# Mutating a minibinder against TusB

The target, sulfurtransferase complex subunit TusB from Denitrificimonas caeni: MTTLHILNAAAAQSTQLQSCLRFLSAEDAILLCGEAVQALRAQSLAAQQLLACEQTYALYALEEDVLARGIDATAMPVTLVDYPAFVALTLTYTRVNSWT

The starting design, an 84-residue minibinder: SNNISVETLRIILNILRRQVLKKVPEEVSKEVSELFKRLAKKVKKVEDKKEFLKMIIDFLEDLVKEYPQLKEQEEEVKEIEKNN

Computed backbone of the complex, before any changes:
């Protein structure tokens, strides 16, 4: 059973992200959208948390939200996805969990 | 096959709404947003991913009749259905 964890609010705060990272299972993924994409800013606490917990999870972010905020995510192990790819991800994973 | 939560469906619809609102004239934004609210109510009853995709496709097909510039969005969602 694999879970896609969606973060879509100003949950760039470390406590919500820390909770999500604690509940990751092997082969899970995290998808950042909305204000949660701020976690991709280099030097942020959230970016450090994502990098420190790099065991066997995939990191995705909605491209339009990253671009709209002018975030340079090239140093992060993130795969940017457009809307069709995002919907396809929700169909791929057995369970989808939203962190609001 | 697998169910999809109402919360996930609403996130998917909100992202689609943003994309649609960028392509339609500003003066119809409230009308279009209201159509998305009505669709969001209908998805409360959805338990199947295929049914959800068909509801989105049907909704976009109706929108394209009034706003042909949305044809790309319709085609993108149809491609997802074809591949799943």
């Amino acid at each position: 059973m694999t879970t896609l964890h969606i973060l879509n609010a100003a949950a760039a705060q470390s406590t919500q992200l820390q909770s999500c990272l604690r509940f990751l299972s092997a082969e899970d993924a995290i998808l950042l959208c909305g204000e949660a994409v701020q976690a991709l800013r280099a030097q942020s606490l959230a970016a450090q948390q994502l990098l420190a917990c790099e065991q066997t999870y995939a990191l995705y972010a909605l491209e339009e939200d990253v671009l709209a905020r002018g975030i340079d995510a090239t140093a992060m192990p993130v795969t940017l996805v457009d809307y069709p790819a995002f919907v396809a991800l929700t169909l791929t994973y057995t369970r989808v969990n939203s962190w609001t | 096959s697998n169910n999809i939560s109402v919360e996930t469906l609403r996130i998917i619809l909100n992202i689609l709404r943003r994309q649609v609102l960028k392509k339609v004239p500003e003066e119809v934004s409230k009308e279009v947003s209201e159509l998305f609210k009505r669709l969001a109510k209908k998805v409360k009853k959805v338990e199947d991913k295929k049914e959800f995709l068909k509801m989105i496709i049907d909704f976009l097909e109706d929108l394209v009749k009034e706003y042909p510039q949305l044809k790309e969005q319709e085609e993108e969602v149809k491609e997802i259905e074809k591949n799943n």

The site on the target includes a helical stretch from Tyr83 to Thr92, the strand around Val96, and the acidic pair Glu64 and Asp65. The binder meets it mainly with helices 1, 3 and 4. All structures and outcomes here come from computation, not experiment. Each design mutates the running best, initially the starting design, and is compared with it.

## Ile11→Gly

Binder Ile11, in helix 1, rests against target Asn8. How does Ile11→Gly rate as a change?

Most likely very harmful to predicted binding. No reliable binding arrangement emerges. Glycine removes the side chain and favors helices poorly, and either could be responsible.

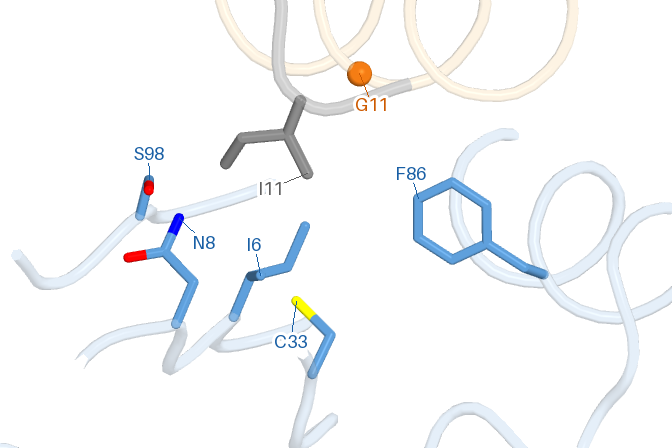
Ile11→Gly near target Asn8 and Phe86, with the old side chain gray, the new one orange and target residues blue. Throughout, dashed lines are the polar contacts of just the one model drawn; only those that persist from model to model count as bonds in the text.

## Glu7→Tyr

Binder Glu7, in helix 1, only grazes target Ser98. Is it true that Glu7→Tyr binds more poorly?

No, predicted binding is comparable, and the running best stays. Tyrosine also just brushes Ser98, so its ring apparently finds little to grip.

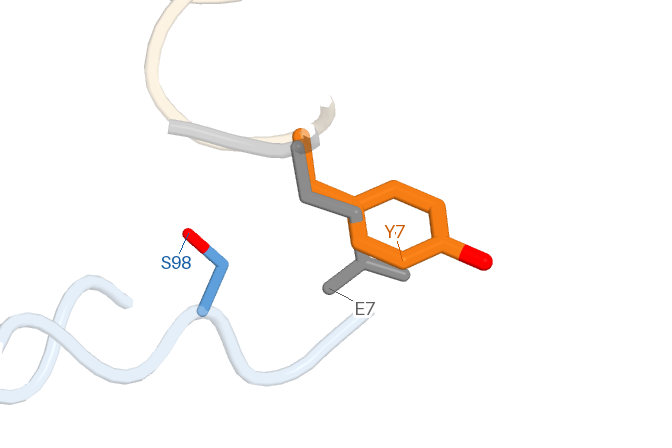
Glu7→Tyr beside target Ser98.

## Val77→Met

Binder Val77, in helix 4, has no consistent contact with the target. Would Val77→Met bind better or worse?

Far better, the prediction says, and it becomes the running best. Methionine lies against target Tyr83, Pro84 and Val87. Its long, flexible, nonpolar side chain probably reaches a hydrophobic patch that valine is too short to cover.

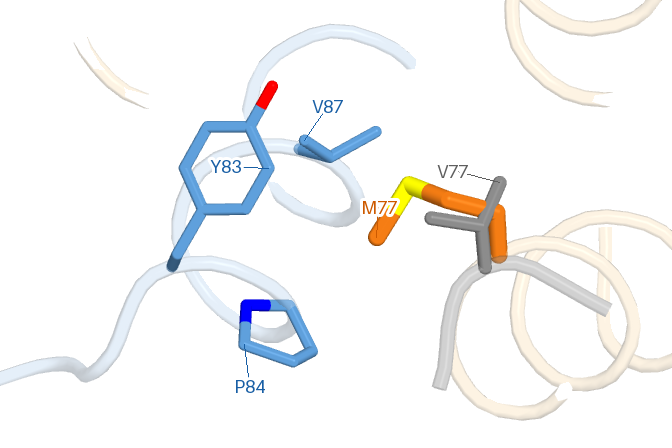
Val77→Met with target Tyr83, Pro84 and Val87.

## Ser1→Pro

Binder Ser1, in the opening loop, lightly touches target Thr94. Does Ser1→Pro give a better, worse or equivalent binder?

A worse one, as modelled. Proline makes the same faint contact, while binder Ile80 loses target Ala88. The local contacts don't explain the decline.

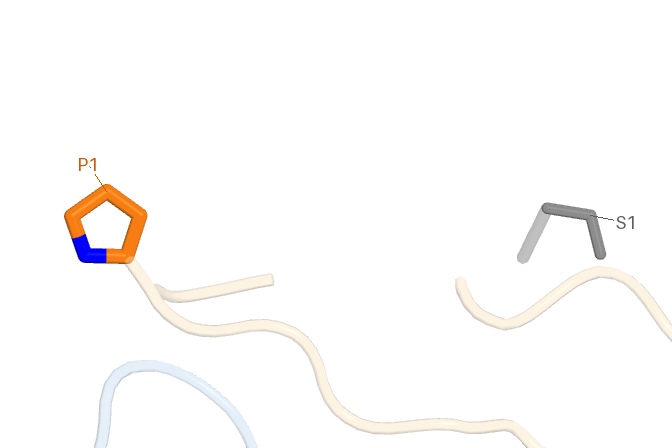
Ser1→Pro, with the old binder overlaid on the new pose.

## Asn84→Phe

Binder Asn84, the last residue, sits against target Leu91. Does Asn84→Phe make the association less stable?

Yes, it is predicted to be much less stable. Phenylalanine might seem a natural partner for leucine, but it finds no lasting contact. Binder Ile12 and Leu16 also lose target Tyr83, and new contacts elsewhere apparently fail to compensate.

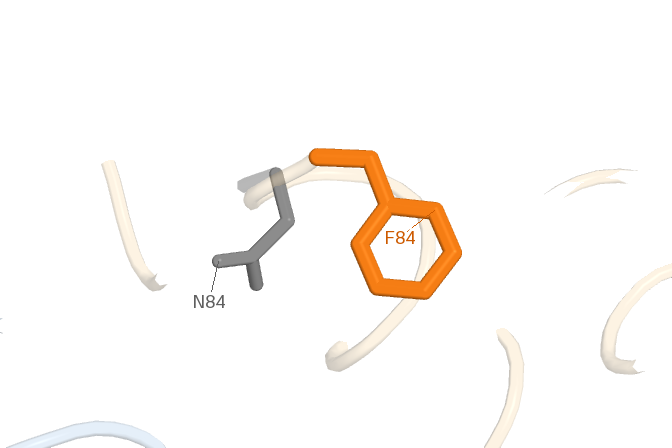
Asn84→Phe, with the old binder overlaid on the new pose.

## Met77→Gln

Binder Met77 covers target Tyr83, Pro84 and Val87. How should we rate Met77→Gln?

Very harmful, by prediction, with no dependable placement of the binder. Glutamine has similar reach but ends in a polar amide, suggesting that the patch needs hydrophobicity as well as length.

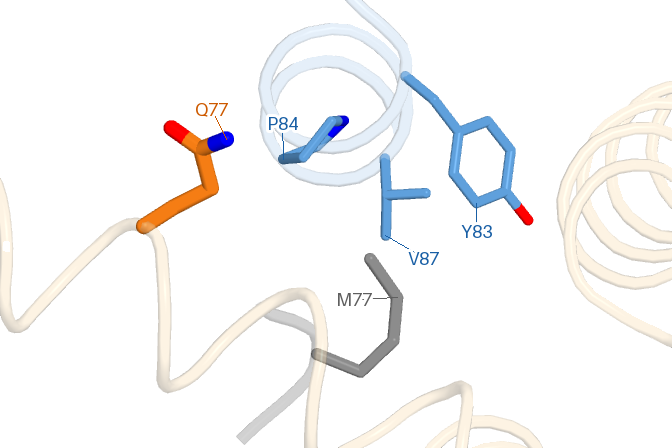
Met77→Gln laid onto the earlier design's pose, with target Tyr83, Pro84 and Val87.

## Arg18→Lys/Glu76→Tyr

Binder Arg18, in helix 1, forms salt bridges with target Glu64 and Asp65, while Glu76, in helix 4, leans on target Pro84. Is Arg18→Lys/Glu76→Tyr a poorer binder?

No, computed binding is similar, and neither mutation is kept. Lysine retains the bridge to Asp65. Tyrosine meets target Val87 and Leu91 and hydrogen bonds to Thr90. The binder shifts, with its Asn2 gaining hydrogen bonds and its Ile12 and Leu16 leaving target Tyr83, so gains and losses may cancel.

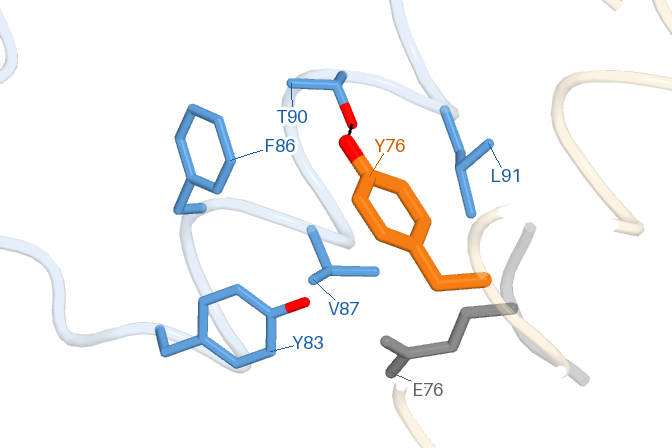
Glu76→Tyr near target Val87, Thr90 and Leu91, with the old binder overlaid on the new pose.

## Glu7→Lys/Arg18→Gln

In the running best, binder Glu7 touches target Thr100, and Arg18 pairs with target Glu64 and Asp65. Would Glu7→Lys/Arg18→Gln bind better or worse?

Far worse, in the prediction. Lysine still touches Thr100, but neutral glutamine holds nothing on the target, and binder Lys49 loses target Leu91. The missing salt bridges are a plausible cause, though the two mutations cannot be separated here.

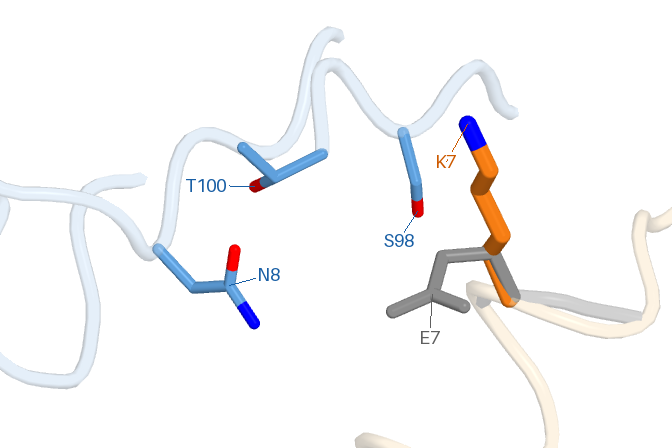
Glu7→Lys with target Asn8, Ser98 and Thr100.

## Leu16→Ile/Leu53→Phe

Binder Leu16, in helix 1, presses on target Tyr83, and Leu53, in helix 3, skims target Val87 and Leu91. Is Leu16→Ile/Leu53→Phe better, worse or equivalent?

Equivalent in predicted binding, so the running best stands. Phenylalanine settles onto Val87 and Leu91, while isoleucine nearly loses Tyr83. The binder moves, and its Thr8 and Ile11 swap partners. This looks like packing traded from one place to another.

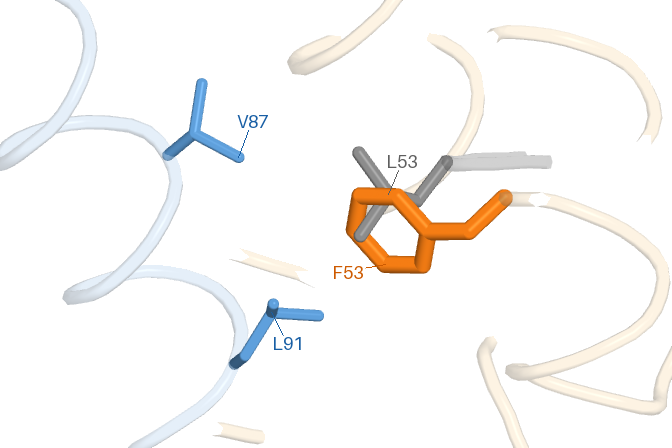
Leu53→Phe with target Val87 and Leu91.

## Lys49→Arg

Binder Lys49, in helix 3, hydrogen bonds to the backbone of target Thr90 and Tyr93 and lies along Thr90 and Leu91. Does Lys49→Arg destabilize the association?

No, the modelled association is more stable, making this the new running best. Arginine keeps those hydrogen bonds and adds the backbone of target Thr94. Its broad guanidinium group probably suits the carbonyls at the end of the target helix better than a single amine does.

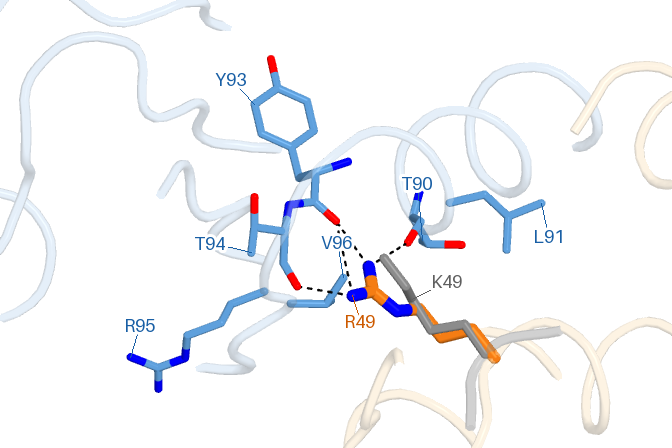
Lys49→Arg with target Thr90, Leu91, Tyr93 and Thr94.

## Leu53→Ile/Ile56→Val

In binder helix 3, Leu53 brushes target Val87 and Leu91, and Ile56 brushes target Tyr83. How does Leu53→Ile/Ile56→Val rate?

Most likely very harmful to computed binding. Ile53 grazes only Val87, and Val56 is out of contact. Binder Met77 also loses target Pro84, and Ile80 loses target Ala88. These helix 3 residues may help position helix 4, but neither can be blamed alone.

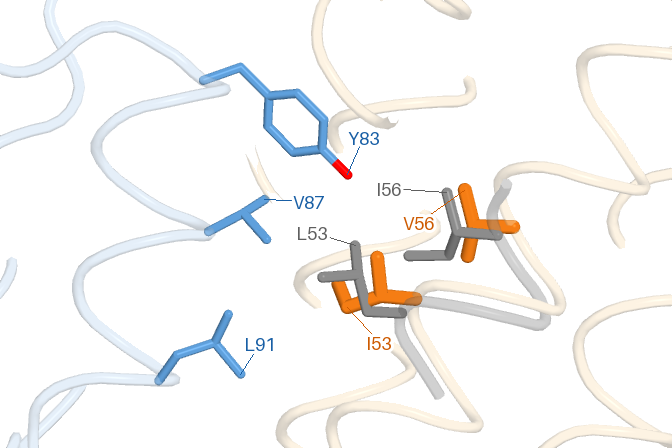
Leu53→Ile/Ile56→Val with target Tyr83, Val87 and Leu91.

## Ile15→Met

Binder Ile15, in helix 1, nestles among target Leu62, Tyr83 and Phe86. Is it true that Ile15→Met weakens binding?

Yes, the predicted loss is large. Methionine keeps those partners and even adds target Cys33, so the contacts don't account for it. Perhaps compact, branched isoleucine fits this hollow more snugly.

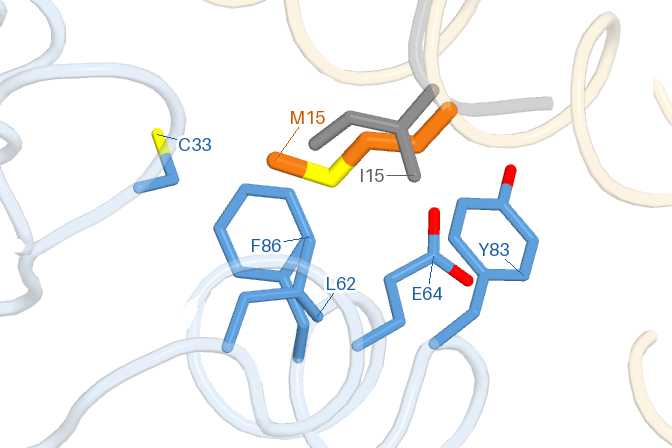
Ile15→Met with target Cys33, Leu62, Tyr83 and Phe86.

## Arg49→Glu

Binder Arg49 hydrogen bonds to the backbone of target Thr90, Tyr93 and Thr94. Would Arg49→Glu bind better or worse?

It is expected to bind far worse. Glutamate makes no sustained contact, and binder Ile12 and Leu16 come away from target Tyr83. A carboxylate cannot donate hydrogen bonds to carbonyls, and its negative charge is probably unwelcome beside them.

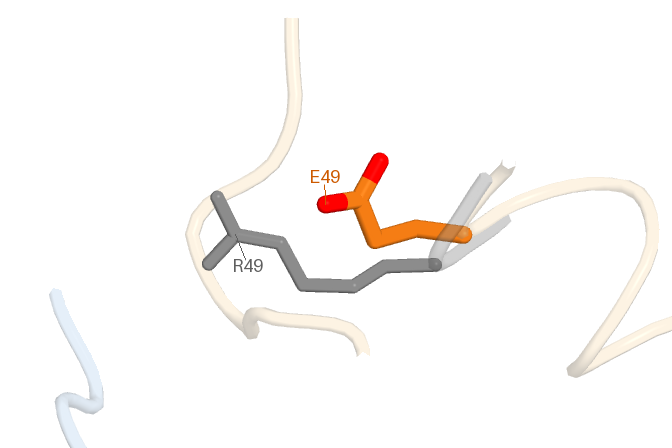
Arg49→Glu, with the old binder overlaid on the new pose.

## Thr8→Met

Binder Thr8, in helix 1, touches target Val96 and hydrogen bonds to Ser98. Is Thr8→Met better, worse or equivalent?

Much worse, as computed. Methionine reaches target Ile6, Thr90 and Val96 but gives up the hydrogen bond. A small side chain with a hydroxyl seems to suit this spot better than extra nonpolar bulk.

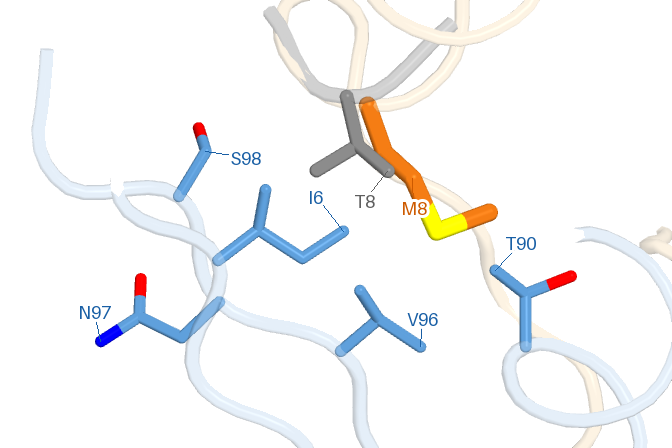
Thr8→Met with target Ile6, Thr90, Val96 and Ser98.

## Ile15→Glu/Arg49→Lys

Binder Ile15 sits among target Leu62, Tyr83 and Phe86, and Arg49 holds the target backbone at Thr90, Tyr93 and Thr94. Does Ile15→Glu/Arg49→Lys make the association less stable?

Yes, far less in the prediction, which yields no trustworthy arrangement. Lys49 served in earlier designs, though less well than arginine, so the likelier culprit is a charged glutamate in the nonpolar hollow.

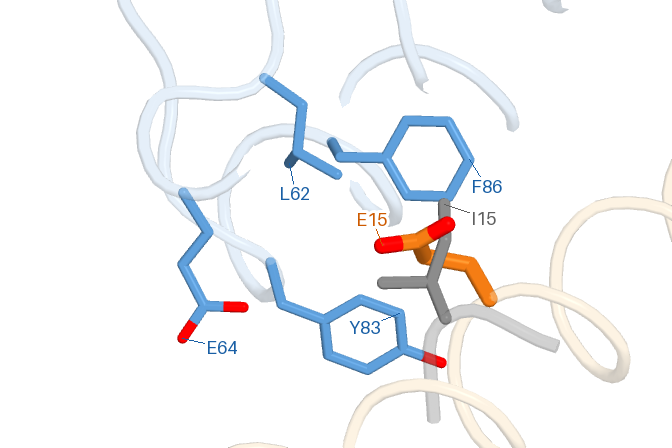
Ile15→Glu with target Leu62, Glu64, Tyr83 and Phe86.

## Leu16→Trp

Binder Leu16 lies against target Tyr83. How should we rate Leu16→Trp?

Very harmful to predicted binding. Tryptophan still touches Tyr83, but binder Ile12 loses both its packing and its backbone hydrogen bond there, and Arg49 lets go of target Thr90. The bulky ring may nudge the binder out of place.

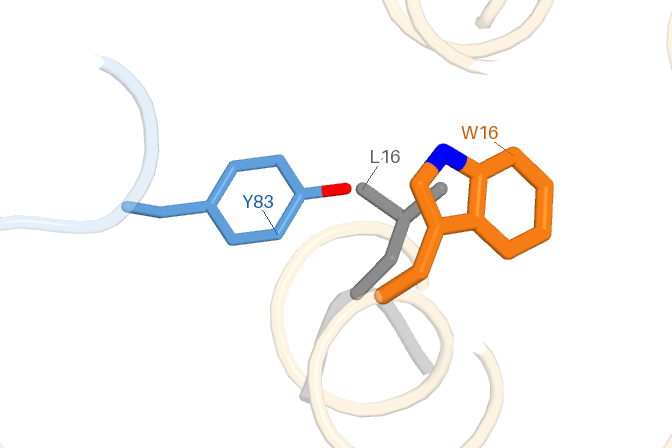
Leu16→Trp beside target Tyr83.

## Arg17→Glu/Ile80→Val

Binder Arg17, in helix 1, has no regular target partner, while Ile80, in helix 4, rests on target Pro84 and Ala88. Does Arg17→Glu/Ile80→Val bind more poorly?

No, it is predicted to bind more strongly and becomes the running best. Glu17 stays clear of the target, while valine keeps Pro84 and Ala88 and adds Val87. The smaller side chain may seat more closely, or the charge reversal may help indirectly; neither is tried alone.

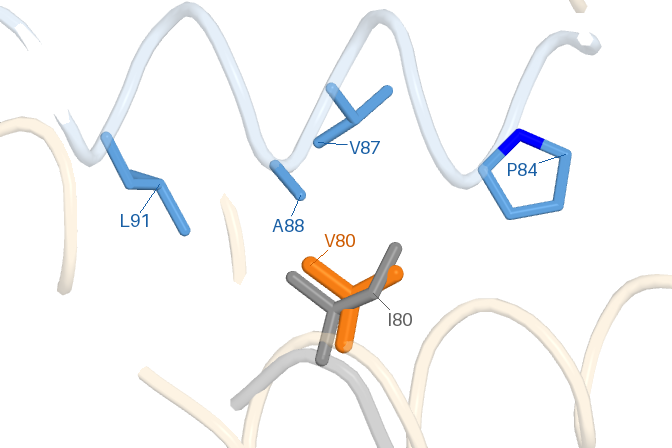
Ile80→Val with target Pro84, Val87, Ala88 and Leu91.

## Glu76→Ile

Binder Glu76 leans on target Pro84. Would Glu76→Ile bind better or worse?

Far worse, as modelled. Isoleucine contacts target Tyr83 and Val87 instead, while binder Ile12 loses Tyr83 and Arg49 loses target Thr90. As in the design with Tyr76, contacts rearrange well beyond the mutation, and here the exchange seems unfavorable.

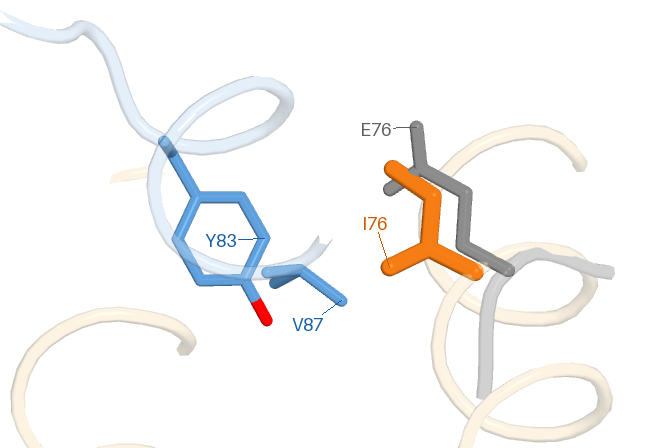
Glu76→Ile near target Tyr83 and Val87, with the old binder overlaid on the new pose.

## Arg18→His

Binder Arg18 bridges target Glu64 and Asp65. Is Arg18→His better, worse or equivalent?

Worse in predicted binding. Histidine, shorter and mostly uncharged, only grazes Glu64. Together with the lysine and glutamine designs, this suggests that the position needs a positive charge with reach.

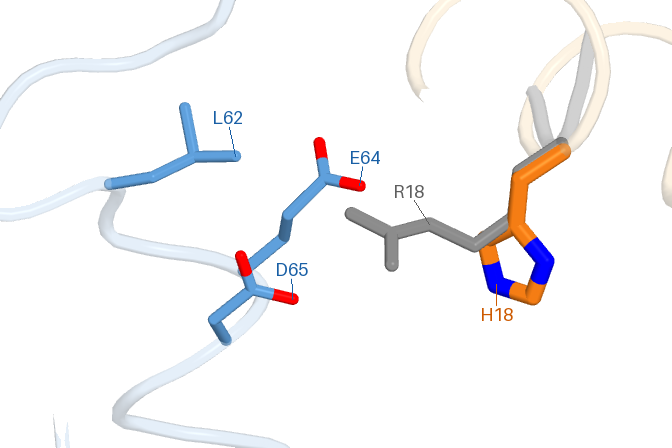
Arg18→His with target Leu62, Glu64 and Asp65.

## The best design

The best design overall carries Arg17→Glu/Lys49→Arg/Val77→Met/Ile80→Val. It is predicted to bind far better than the start, with a confidently modelled interface.

Its sequence: SNNISVETLRIILNILERQVLKKVPEEVSKEVSELFKRLAKKVKKVEDRKEFLKMIIDFLEDLVKEYPQLKEQEEEMKEVEKNN

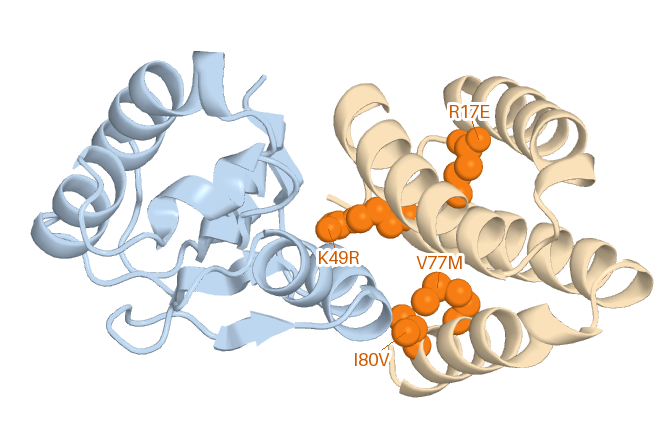
The final complex, with the target pale blue, the binder pale orange and the side chains that differ from the start as orange spheres.

## What TusB wants from a binder

The predictions favor well-fitted nonpolar side chains around target Tyr83, Pro84, Phe86 and Val87. Binder Ile12, Ile15 and Leu16 supply these from helix 1, with Ile11 against target Asn8. In helix 4, position 77 does best with the long, nonpolar methionine, and valine works at 80, at least alongside Glu17.

Around that core, the predictions favor specific polar partners: arginine at binder position 49 for the target backbone at Thr90, Tyr93 and Thr94, a long positive side chain at 18 for target Glu64 and Asp65, and a small hydroxyl-bearing one at 8 for target Ser98. Binder Gln19 also hydrogen bonds to target Glu64, though it is never varied.

They disfavor polar side chains at binder positions 15 and 77, negative charge at 49, glycine at 11, proline at 1, and the paired Leu53→Ile/Ile56→Val change. Extra hydrophobic contact is no guarantee either: methionine at 8 or 15, tryptophan at 16, isoleucine at 76 and phenylalanine at 84 all sharply lower predicted binding.